# Nanobody variants against a clostridial HPt domain-containing protein

The target was an HPt domain-containing protein from Clostridia, possibly a single domain of it, and the binder was a 126-residue nanobody (VHH). All structures and binding outcomes here were predicted by computation, and none was measured.

Target sequence: MLDEEQMEEFRQMSRENLQAKLTELREDYAEMDEQVTFMLRSTGHHIRGVVRKKHERKLKELEELIQTVEKELQIR

Starting nanobody: QVQLVESGGGLVQAGGSLRLSCAASGRPFSRYNVGWFRQAQGKEREFVATISSSGGTTYYTNSVKGRFTISRDDATNTVYLQMNSLKPEDTAIYYCAAYLSINSILSPSADEYDYWGQGTQVTVSS

Co-folded model of the target and the binder:
């Protein structure tokens, strides 16, 4: 779920700043995804559900942010 | 990956002061919300203080308000916990923890923090 304050910030950003933000968010997604992959390989799925669900939630939040910035760039 | 190393712990008399440091390596600390947690022997780990990635927001547990100050210096990738007017009940292992700032919400919950240091012992004698 996106923060209303965050969404308004995106709407007020320039195209250049939105493109920089998109690059930043994609890097964040890659870092979080790599962390999940490393944990799964190291534990063979013995990581408990709380930790796994937290990381899945964070990846989903990043995906939603990325999609929002992409959409904002498209309509400009 | 981010690696965190705490320092500055030790033995101090009640009423004294210590400054803990949390140095980060790997990625710039400026992208992370950073918190301090502590665990006394035989007790669950508890939240102490946290600071947002921008430095604009801080939260403290009630028992440390007015005595502890969290701050950050992004140029040196370091977060500090200044502990004043120390009491024996502040005795604990203090942990630095961080998580990537994705939204404007700053969490005091340990479950939200992805990276943890090894801890530094603080002992406050009567």
């Amino acid at each position: 779920m996106l923060d209303e304050e965050q969404m308004e910030e995106f709407r007020q950003m320039s195209r250049e700043n939105l493109q920089a933000k998109l690059t930043e968010l994609r890097e964040d997604y890659a870092e979080m995804d790599e962390q999940v992959t490393f944990m799964l390989r190291s534990t063979g799925h013995h990581i408990r559900g709380v930790v796994r669900k937290k990381h899945e939630r964070k990846l989903k939040e990043l995906e939603e942010l990325i999609q929002t910035v992409e959409k904002e760039l498209q309509i400009r | 990956q981010v690696q965190l190393v705490e320092s500055g712990g030790g033995l101090v008399q009640a009423g004294g002061s210590l400054r803990l440091s949390c140095a980060a390596s790997g990625r710039p600390f400026s992208r992370y919300n950073v918190g301090w947690f502590r665990q006394a022997q035989g007790k669950e780990r508890e939240f102490v203080a946290t600071i947002s990635s921008s430095g604009g927001t801080t939260y403290y547990t009630n028992s440390v308000k007015g005595r502890f100050t969290i701050s950050r210096d992004d140029a040196t990738n370091t977060v500090y916990l200044q502990m004043n007017s120390l009491k024996p009940e502040d005795t604990a292992i203090y942990y630095c923890a961080a998580y990537l700032s994705i939204n404007s919400i700053l969490s005091p919950s340990a479950d939200e923090y992805d990276y943890w240091g090894q801890g530094t012992q603080v002992t406050v004698s009567s």

Numbering runs sequentially along each chain, without an antibody scheme.

The starting design sat against a charged, helical surface. In CDR1, Arg27 formed salt bridges with target Asp28 and Glu31, Arg31 paired with target Glu24 and Asp28, and Tyr32 hydrogen-bonded to target Glu31.

In CDR3, Leu100 rested against target Asp28, and Ile102 against target Lys58 and Leu62. The binder's Asp111, Glu112 and Asp114 met a basic patch of target Lys54, Arg57 and Lys58, while its Tyr115 reached target Glu31 and Gln35. This design was the first reference, the running best against which candidates were compared.

## 1. p.Arg31His and p.Leu100Lys

Predicted binding was sharply reduced, and the reference stayed. No reliable pose emerged, so explanations rest on the old contacts. Histidine is shorter than arginine and mostly neutral, a poor substitute in the salt bridges to target Glu24 and Asp28. Lysine could in principle have paired with Asp28, but it replaced a hydrophobic contact there.

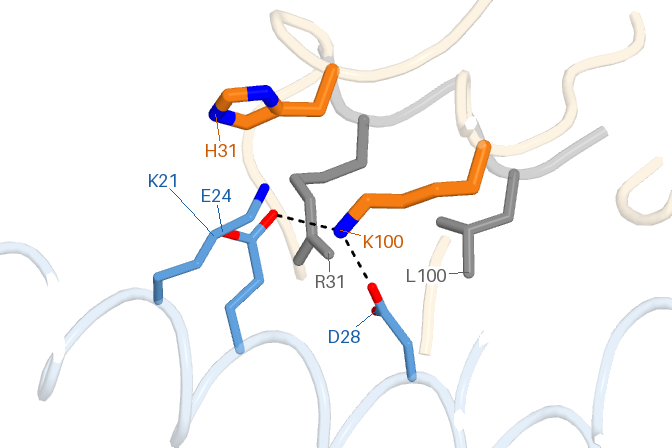
Changes p.Arg31His and p.Leu100Lys near target Lys21, Glu24 and Asp28, with old side chains gray, new ones orange and target residues blue. These views use one predicted model apiece and draw its polar contacts as dashes; the text follows the consensus of the predictions, so the two can differ.

## 2. p.Arg31Asn and p.Glu112Tyr

This candidate underperformed badly in silico and was dropped, with no dependable placement on the target. Both changes removed a charge: Arg31 had paired with target Glu24 and Asp28, and Glu112 with target Arg57 and Lys58. Losing salt bridges in both loops plausibly left too little to orient the nanobody.

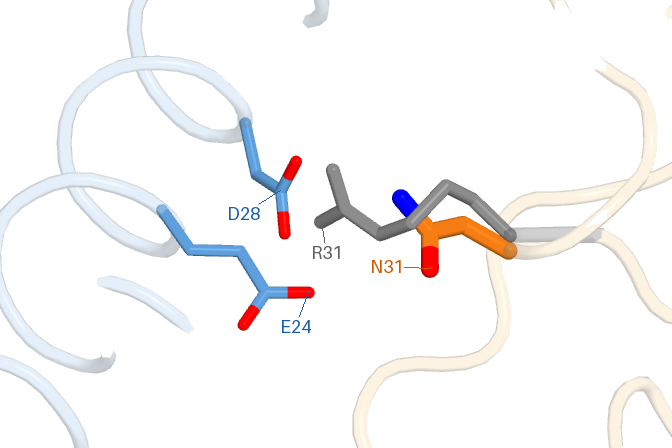
Change p.Arg31Asn, laid onto the earlier design's pose, beside target Glu24 and Asp28.

## 3. p.Tyr99Trp and p.Leu100Ile

The pair came out far behind in the prediction and was not kept. Tyr99 had only grazed target Lys58, while Leu100 lay against target Asp28. The new binding mode was unresolved, but a larger ring beside a beta-branched residue may have distorted this part of CDR3.

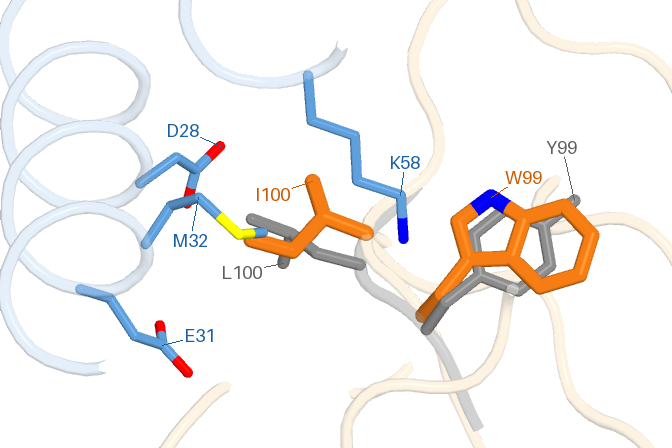
Changes p.Tyr99Trp and p.Leu100Ile with target Asp28, Glu31, Met32 and Lys58.

## 4. p.Asp114Met and p.Tyr115Met

The double methionine was predicted to be damaging, gave no trustworthy pose and was set aside. Asp114 had bridged target Lys54 and Lys58, and Tyr115 had hydrogen-bonded to target Glu31 and leaned on Gln35. Methionine offers neither a charge nor a hydroxyl, which probably suited this polar surface poorly.

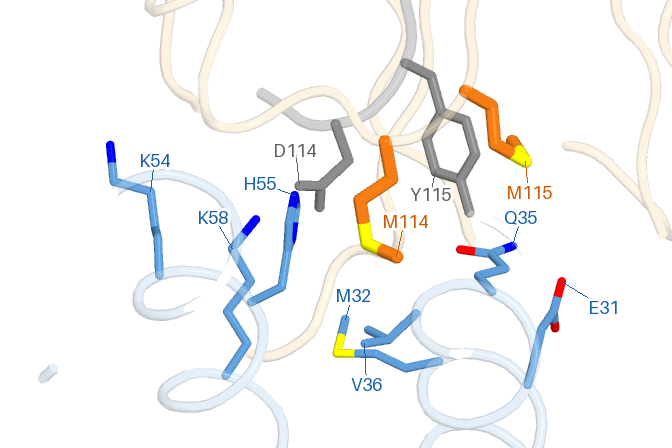
Changes p.Asp114Met and p.Tyr115Met among target Glu31, Gln35, Lys54 and Lys58.

## 5. p.Arg31Ala and p.Tyr32Phe

Predicted binding was reduced, so the starting design remained the reference. Alanine could not form Arg31's salt bridges to target Glu24 and Asp28, and phenylalanine lacked the hydroxyl for bonding to target Glu31. With the complex poorly defined, the cost could not be divided between these CDR1 changes.

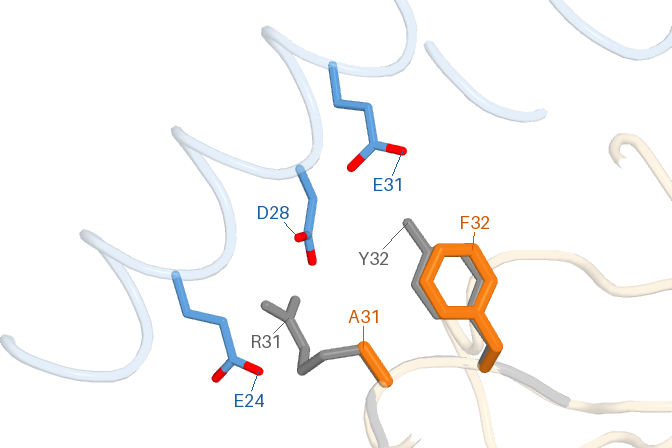
Changes p.Arg31Ala and p.Tyr32Phe, laid onto the earlier design's pose, near target Glu24, Asp28 and Glu31.

## 6. p.Ile102Val and p.Ser104Leu

This candidate underperformed in silico and was discarded, its position on the target uncertain. Valine may have been too short to preserve Ile102's contact with target Lys58 and Leu62. Leucine also put a hydrophobic group where Ser104 had skimmed the target's acidic Asp3.

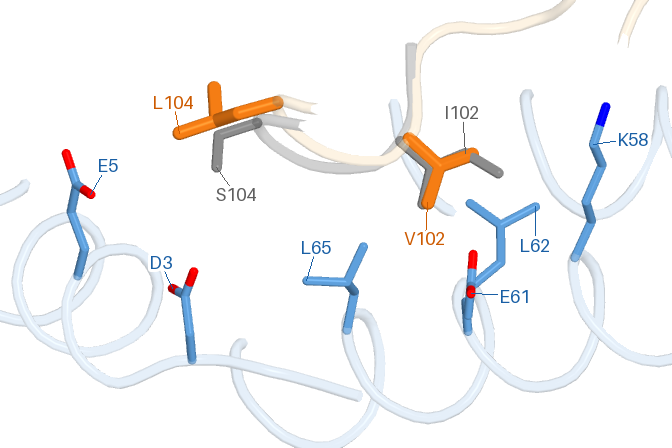
Changes p.Ile102Val and p.Ser104Leu with target Asp3, Glu5, Lys58 and Leu62.

## 7. p.Tyr32Ala and p.Leu100Pro

These changes were predicted to be severely damaging and went no further. No convincing complex formed. Alanine removed the tyrosine that bonded to target Glu31, while proline replaced the leucine against target Asp28 and may have forced an unsuitable bend into CDR3.

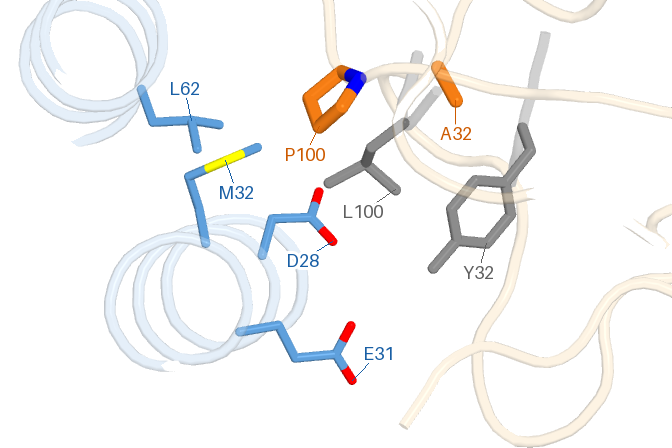
Changes p.Tyr32Ala and p.Leu100Pro near target Asp28, Glu31 and Met32.

## 8. p.Arg27Tyr and p.Ile105Ser

Predicted binding was improved, and this candidate became the reference. Arg27's salt bridges gave way to a tyrosine lying along target Glu27, Asp28 and Glu31, hydrogen-bonded to Asp28 and its backbone. The binder's Gln1 gained a backbone hydrogen bond with target Glu31 and Leu100 reached target Met32, although Tyr32 lost its bond to Glu31.

A ring fitted along the helix may have compensated for the lost charge. Position 105 had no persistent target contact in either form, but an indirect contribution remained possible.

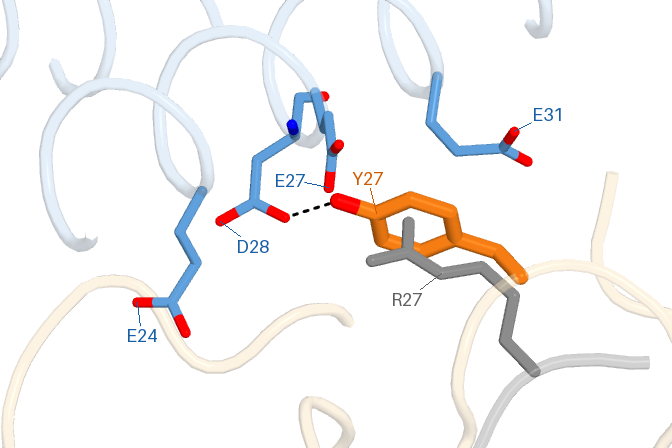
Change p.Arg27Tyr against target Glu24, Glu27, Asp28 and Glu31.

## 9. p.Phe29Ile and p.Ser104Asn

The candidate came out ahead in the prediction and was carried forward as the reference. Position 29 made no lasting target contact before or after, and Asn104 only brushed target Asp3, Glu5 and Gln6, where serine had brushed Asp3. The binder's Val2 gained a backbone hydrogen bond with target Glu31, but Tyr27 lost its packing against target Asp28, and Arg31 approached the like-charged target Lys21. These contacts did not clearly explain the gain.

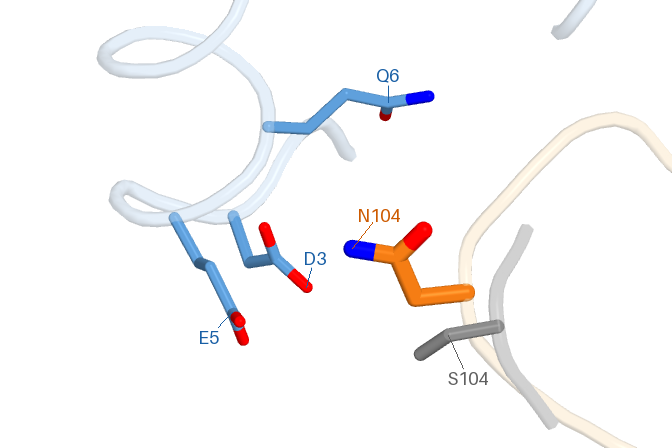
Change p.Ser104Asn near target Asp3, Glu5 and Gln6.

## 10. p.Tyr27Arg and p.Asn103Leu

Predicted binding was greatly reduced, and neither change was retained. Arg27 regained salt bridges with target Asp28 and Glu31 but lacked tyrosine's hydrogen bonds to the helix backbone. Asn103 had lightly touched target Gln6 and Glu61, whereas Leu103 settled against target Lys58 and Leu62.

Meanwhile, Ile102 lost target Lys58 and Glu61, and Leu100 lost target Met32. The new leucine may have displaced its neighbour instead of adding to the interface.

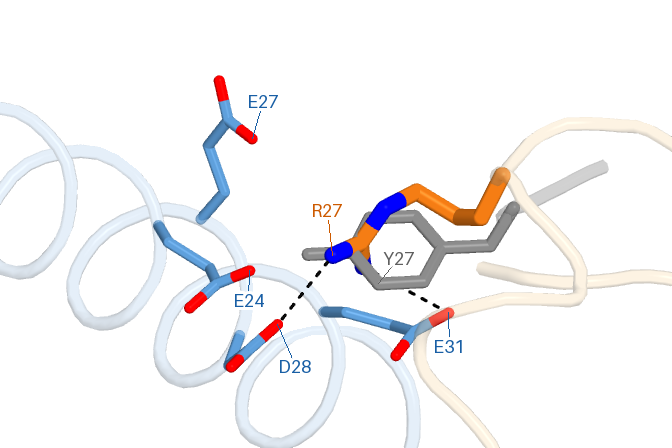
Change p.Tyr27Arg beside target Glu24, Glu27, Asp28 and Glu31.

## 11. p.Tyr99Arg and p.Ile102Glu

This pair fell far behind in the prediction and was rejected without a reliable pose. Arginine brought positive charge to a position near target Lys58. Glutamate replaced an isoleucine nestled against target Lys58, Glu61 and Leu62, where repulsion from Glu61 and the loss of hydrophobic contact were both plausible penalties.

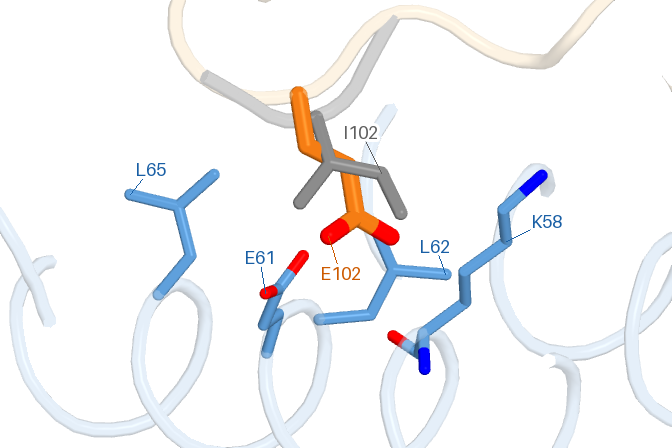
Change p.Ile102Glu, laid onto the earlier design's pose, with target Lys58, Glu61, Leu62 and Leu65.

## 12. p.Asn103Lys and p.Asp114Leu

The combination was predicted to be highly damaging, leaving the reference in place and the new binding mode undefined. Asn103 had been marginal, near target Gln6 and Glu61, but Asp114 had paired with target Lys54 and Lys58. As with methionine earlier, a hydrophobic residue at 114 could not supply those salt bridges, making it the likelier liability.

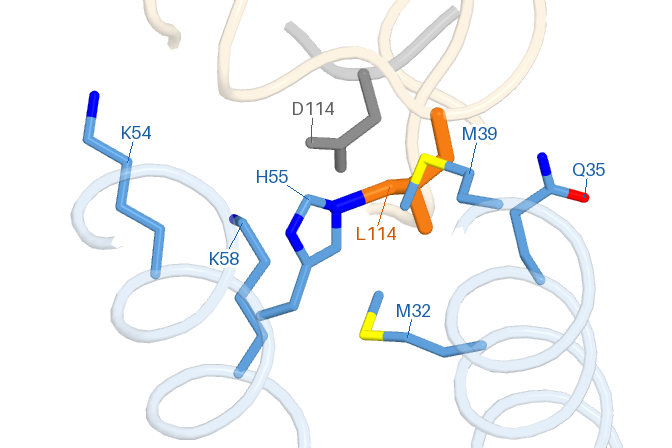
Change p.Asp114Leu near target Gln35, Lys54, His55 and Lys58.

## 13. p.Ile102Thr and p.Asn104Lys

The candidate underperformed in silico and was not adopted. Thr102 hydrogen-bonded to target Glu61 and still touched Leu62, but lost isoleucine's packing against Lys58 and Glu61. Lys104, like asparagine, merely skirted target Asp3, Glu5 and Gln6. The new hydrogen bond apparently did not make up for a smaller contact surface.

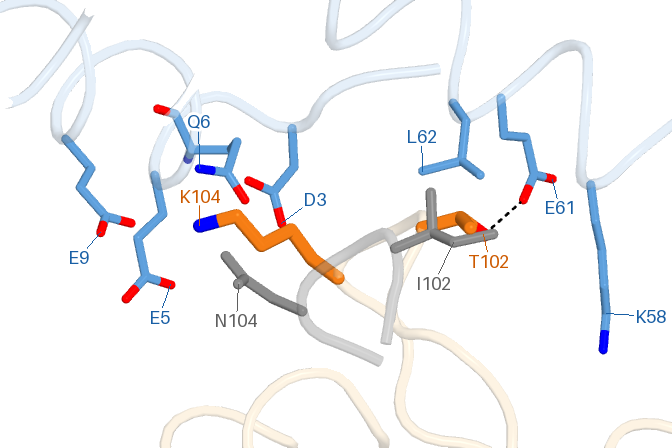
Changes p.Ile102Thr and p.Asn104Lys with target Asp3, Glu5, Gln6, Lys58, Glu61 and Leu62.

## 14. p.Tyr99Leu and p.Glu112Asp

Predicted binding was steeply reduced, and the reference held. Aspartate kept the charge of Glu112, but may have been too short to reach target Arg57 and Lys58. Tyr99, despite its faint contact with target Lys58, may have supported the loop in a way leucine could not. The pose was too uncertain to separate these possibilities.

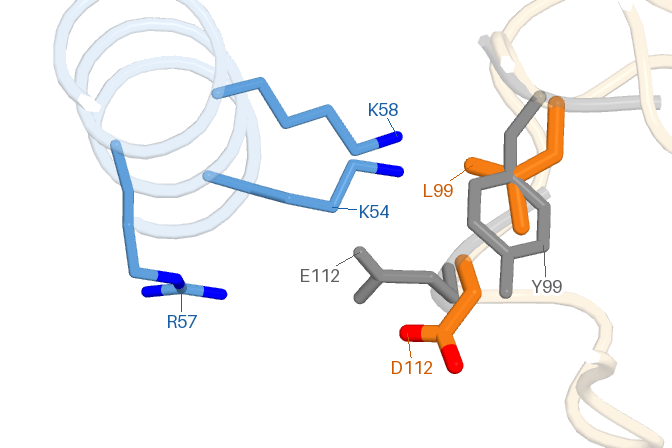
Changes p.Tyr99Leu and p.Glu112Asp near target Lys54, Arg57 and Lys58.

## 15. p.Tyr27Asn and p.Asn104His

This candidate came out behind in the prediction and was dropped. Asn27 hydrogen-bonded to target Glu31, giving up tyrosine's broader contact along the helix. His104 engaged more than asparagine had, resting on target Glu5 and bonding to Glu9. However, the binder's Val2 lost its bond with target Glu31 and Leu100 lost target Met32, and the losses may together have outweighed the additions.

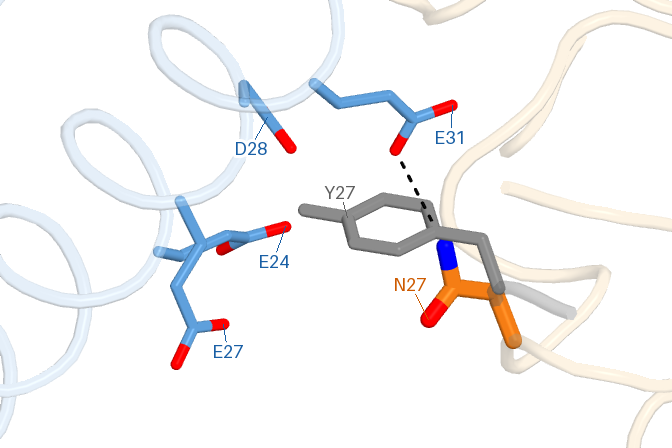
Change p.Tyr27Asn beside target Glu24, Glu27, Asp28 and Glu31.

## 16. p.Tyr27Asn and p.Ile102Tyr

The pair outperformed the reference in silico and replaced it. Asn27 again traded tyrosine's contacts for a hydrogen bond to target Glu31. Tyr102 covered target Lys58, Glu61 and Leu62 as isoleucine had, extended to Leu65, and hydrogen-bonded to Glu61. The binder's Arg31 shifted away from target Lys21 and Glu24 and gained a salt bridge with Glu31.

Since Asn27 also appeared in the previous candidate, Tyr102 was the likelier source of the gain, though it was never tested alone. Its ring and hydroxyl suited a patch that mixes leucines with charged side chains.

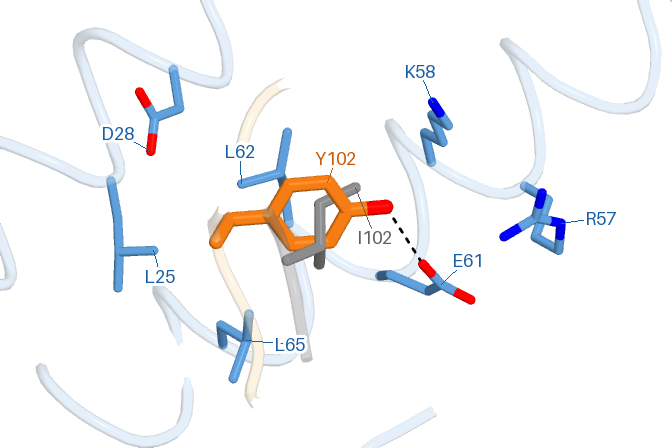
Change p.Ile102Tyr against target Lys58, Glu61, Leu62 and Leu65.

## 17. p.Asn27Tyr and p.Ser54Arg

These changes were predicted to be damaging and were not kept. Tyr27 exchanged asparagine's bond to target Glu31 for packing there, and recovered hydrogen bonds to target Glu27 and Asp28. In CDR2, Ser54 had no stable target contact, whereas Arg54 paired with target Glu24. The binder's Arg31 also returned to Glu24 and lost its salt bridge with Glu31. Two arginines may have crowded one carboxylate, but the contacts did not settle the cause.

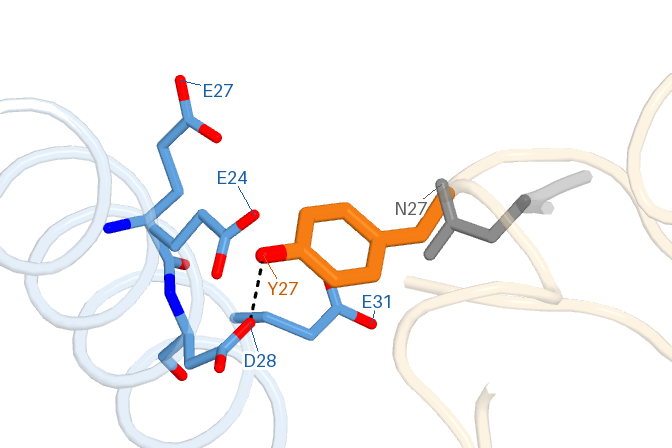
Change p.Asn27Tyr with target Glu24, Glu27, Asp28 and Glu31.

## The final design

Candidate 16 was the best overall, carrying p.Arg27Asn, p.Phe29Ile, p.Ile102Tyr, p.Ser104Asn and p.Ile105Ser. Its predicted binding was greatly improved over the start, with moderate confidence in the modelled interface.

Final nanobody: QVQLVESGGGLVQAGGSLRLSCAASGNPISRYNVGWFRQAQGKEREFVATISSSGGTTYYTNSVKGRFTISRDDATNTVYLQMNSLKPEDTAIYYCAAYLSYNNSLSPSADEYDYWGQGTQVTVSS

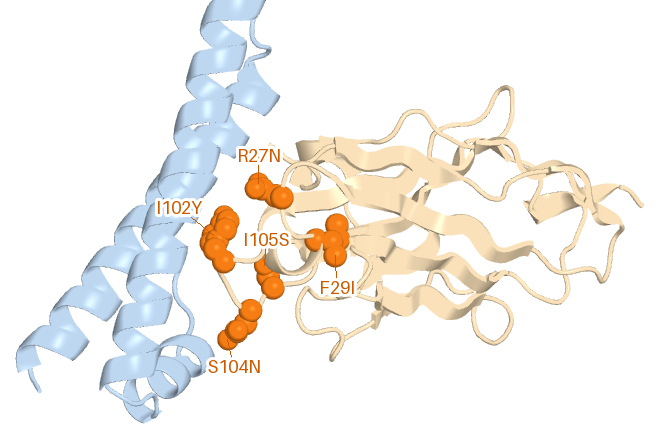
The final complex, with the target pale blue, the binder pale orange and side chains that differ from the start as orange spheres.

## What this target wants from a binder

The predictions favored matching charges on two target patches. Target Asp28 and Glu31 were met by the binder's Arg31, supported by hydrogen bonds to Glu31 from Asn27, Tyr32 and Tyr115. Target Lys54, Arg57 and Lys58 were met by Glu112 and Asp114, with a backbone hydrogen bond between Asp111 and Lys54.

They also favored leucine at binder position 100 and a large side chain at 102, where tyrosine spanned target Lys58 to Leu65. Position 27 accommodated tyrosine or asparagine, depending on the accompanying changes.

The predictions argued against removing charge at binder positions 31, 112 or 114, shortening Glu112, replacing Tyr99 or Leu100, and placing small or acidic residues at 102. Extra salt bridges did not guarantee a better prediction. Because every candidate carried paired changes, these preferences for individual positions remain inferences.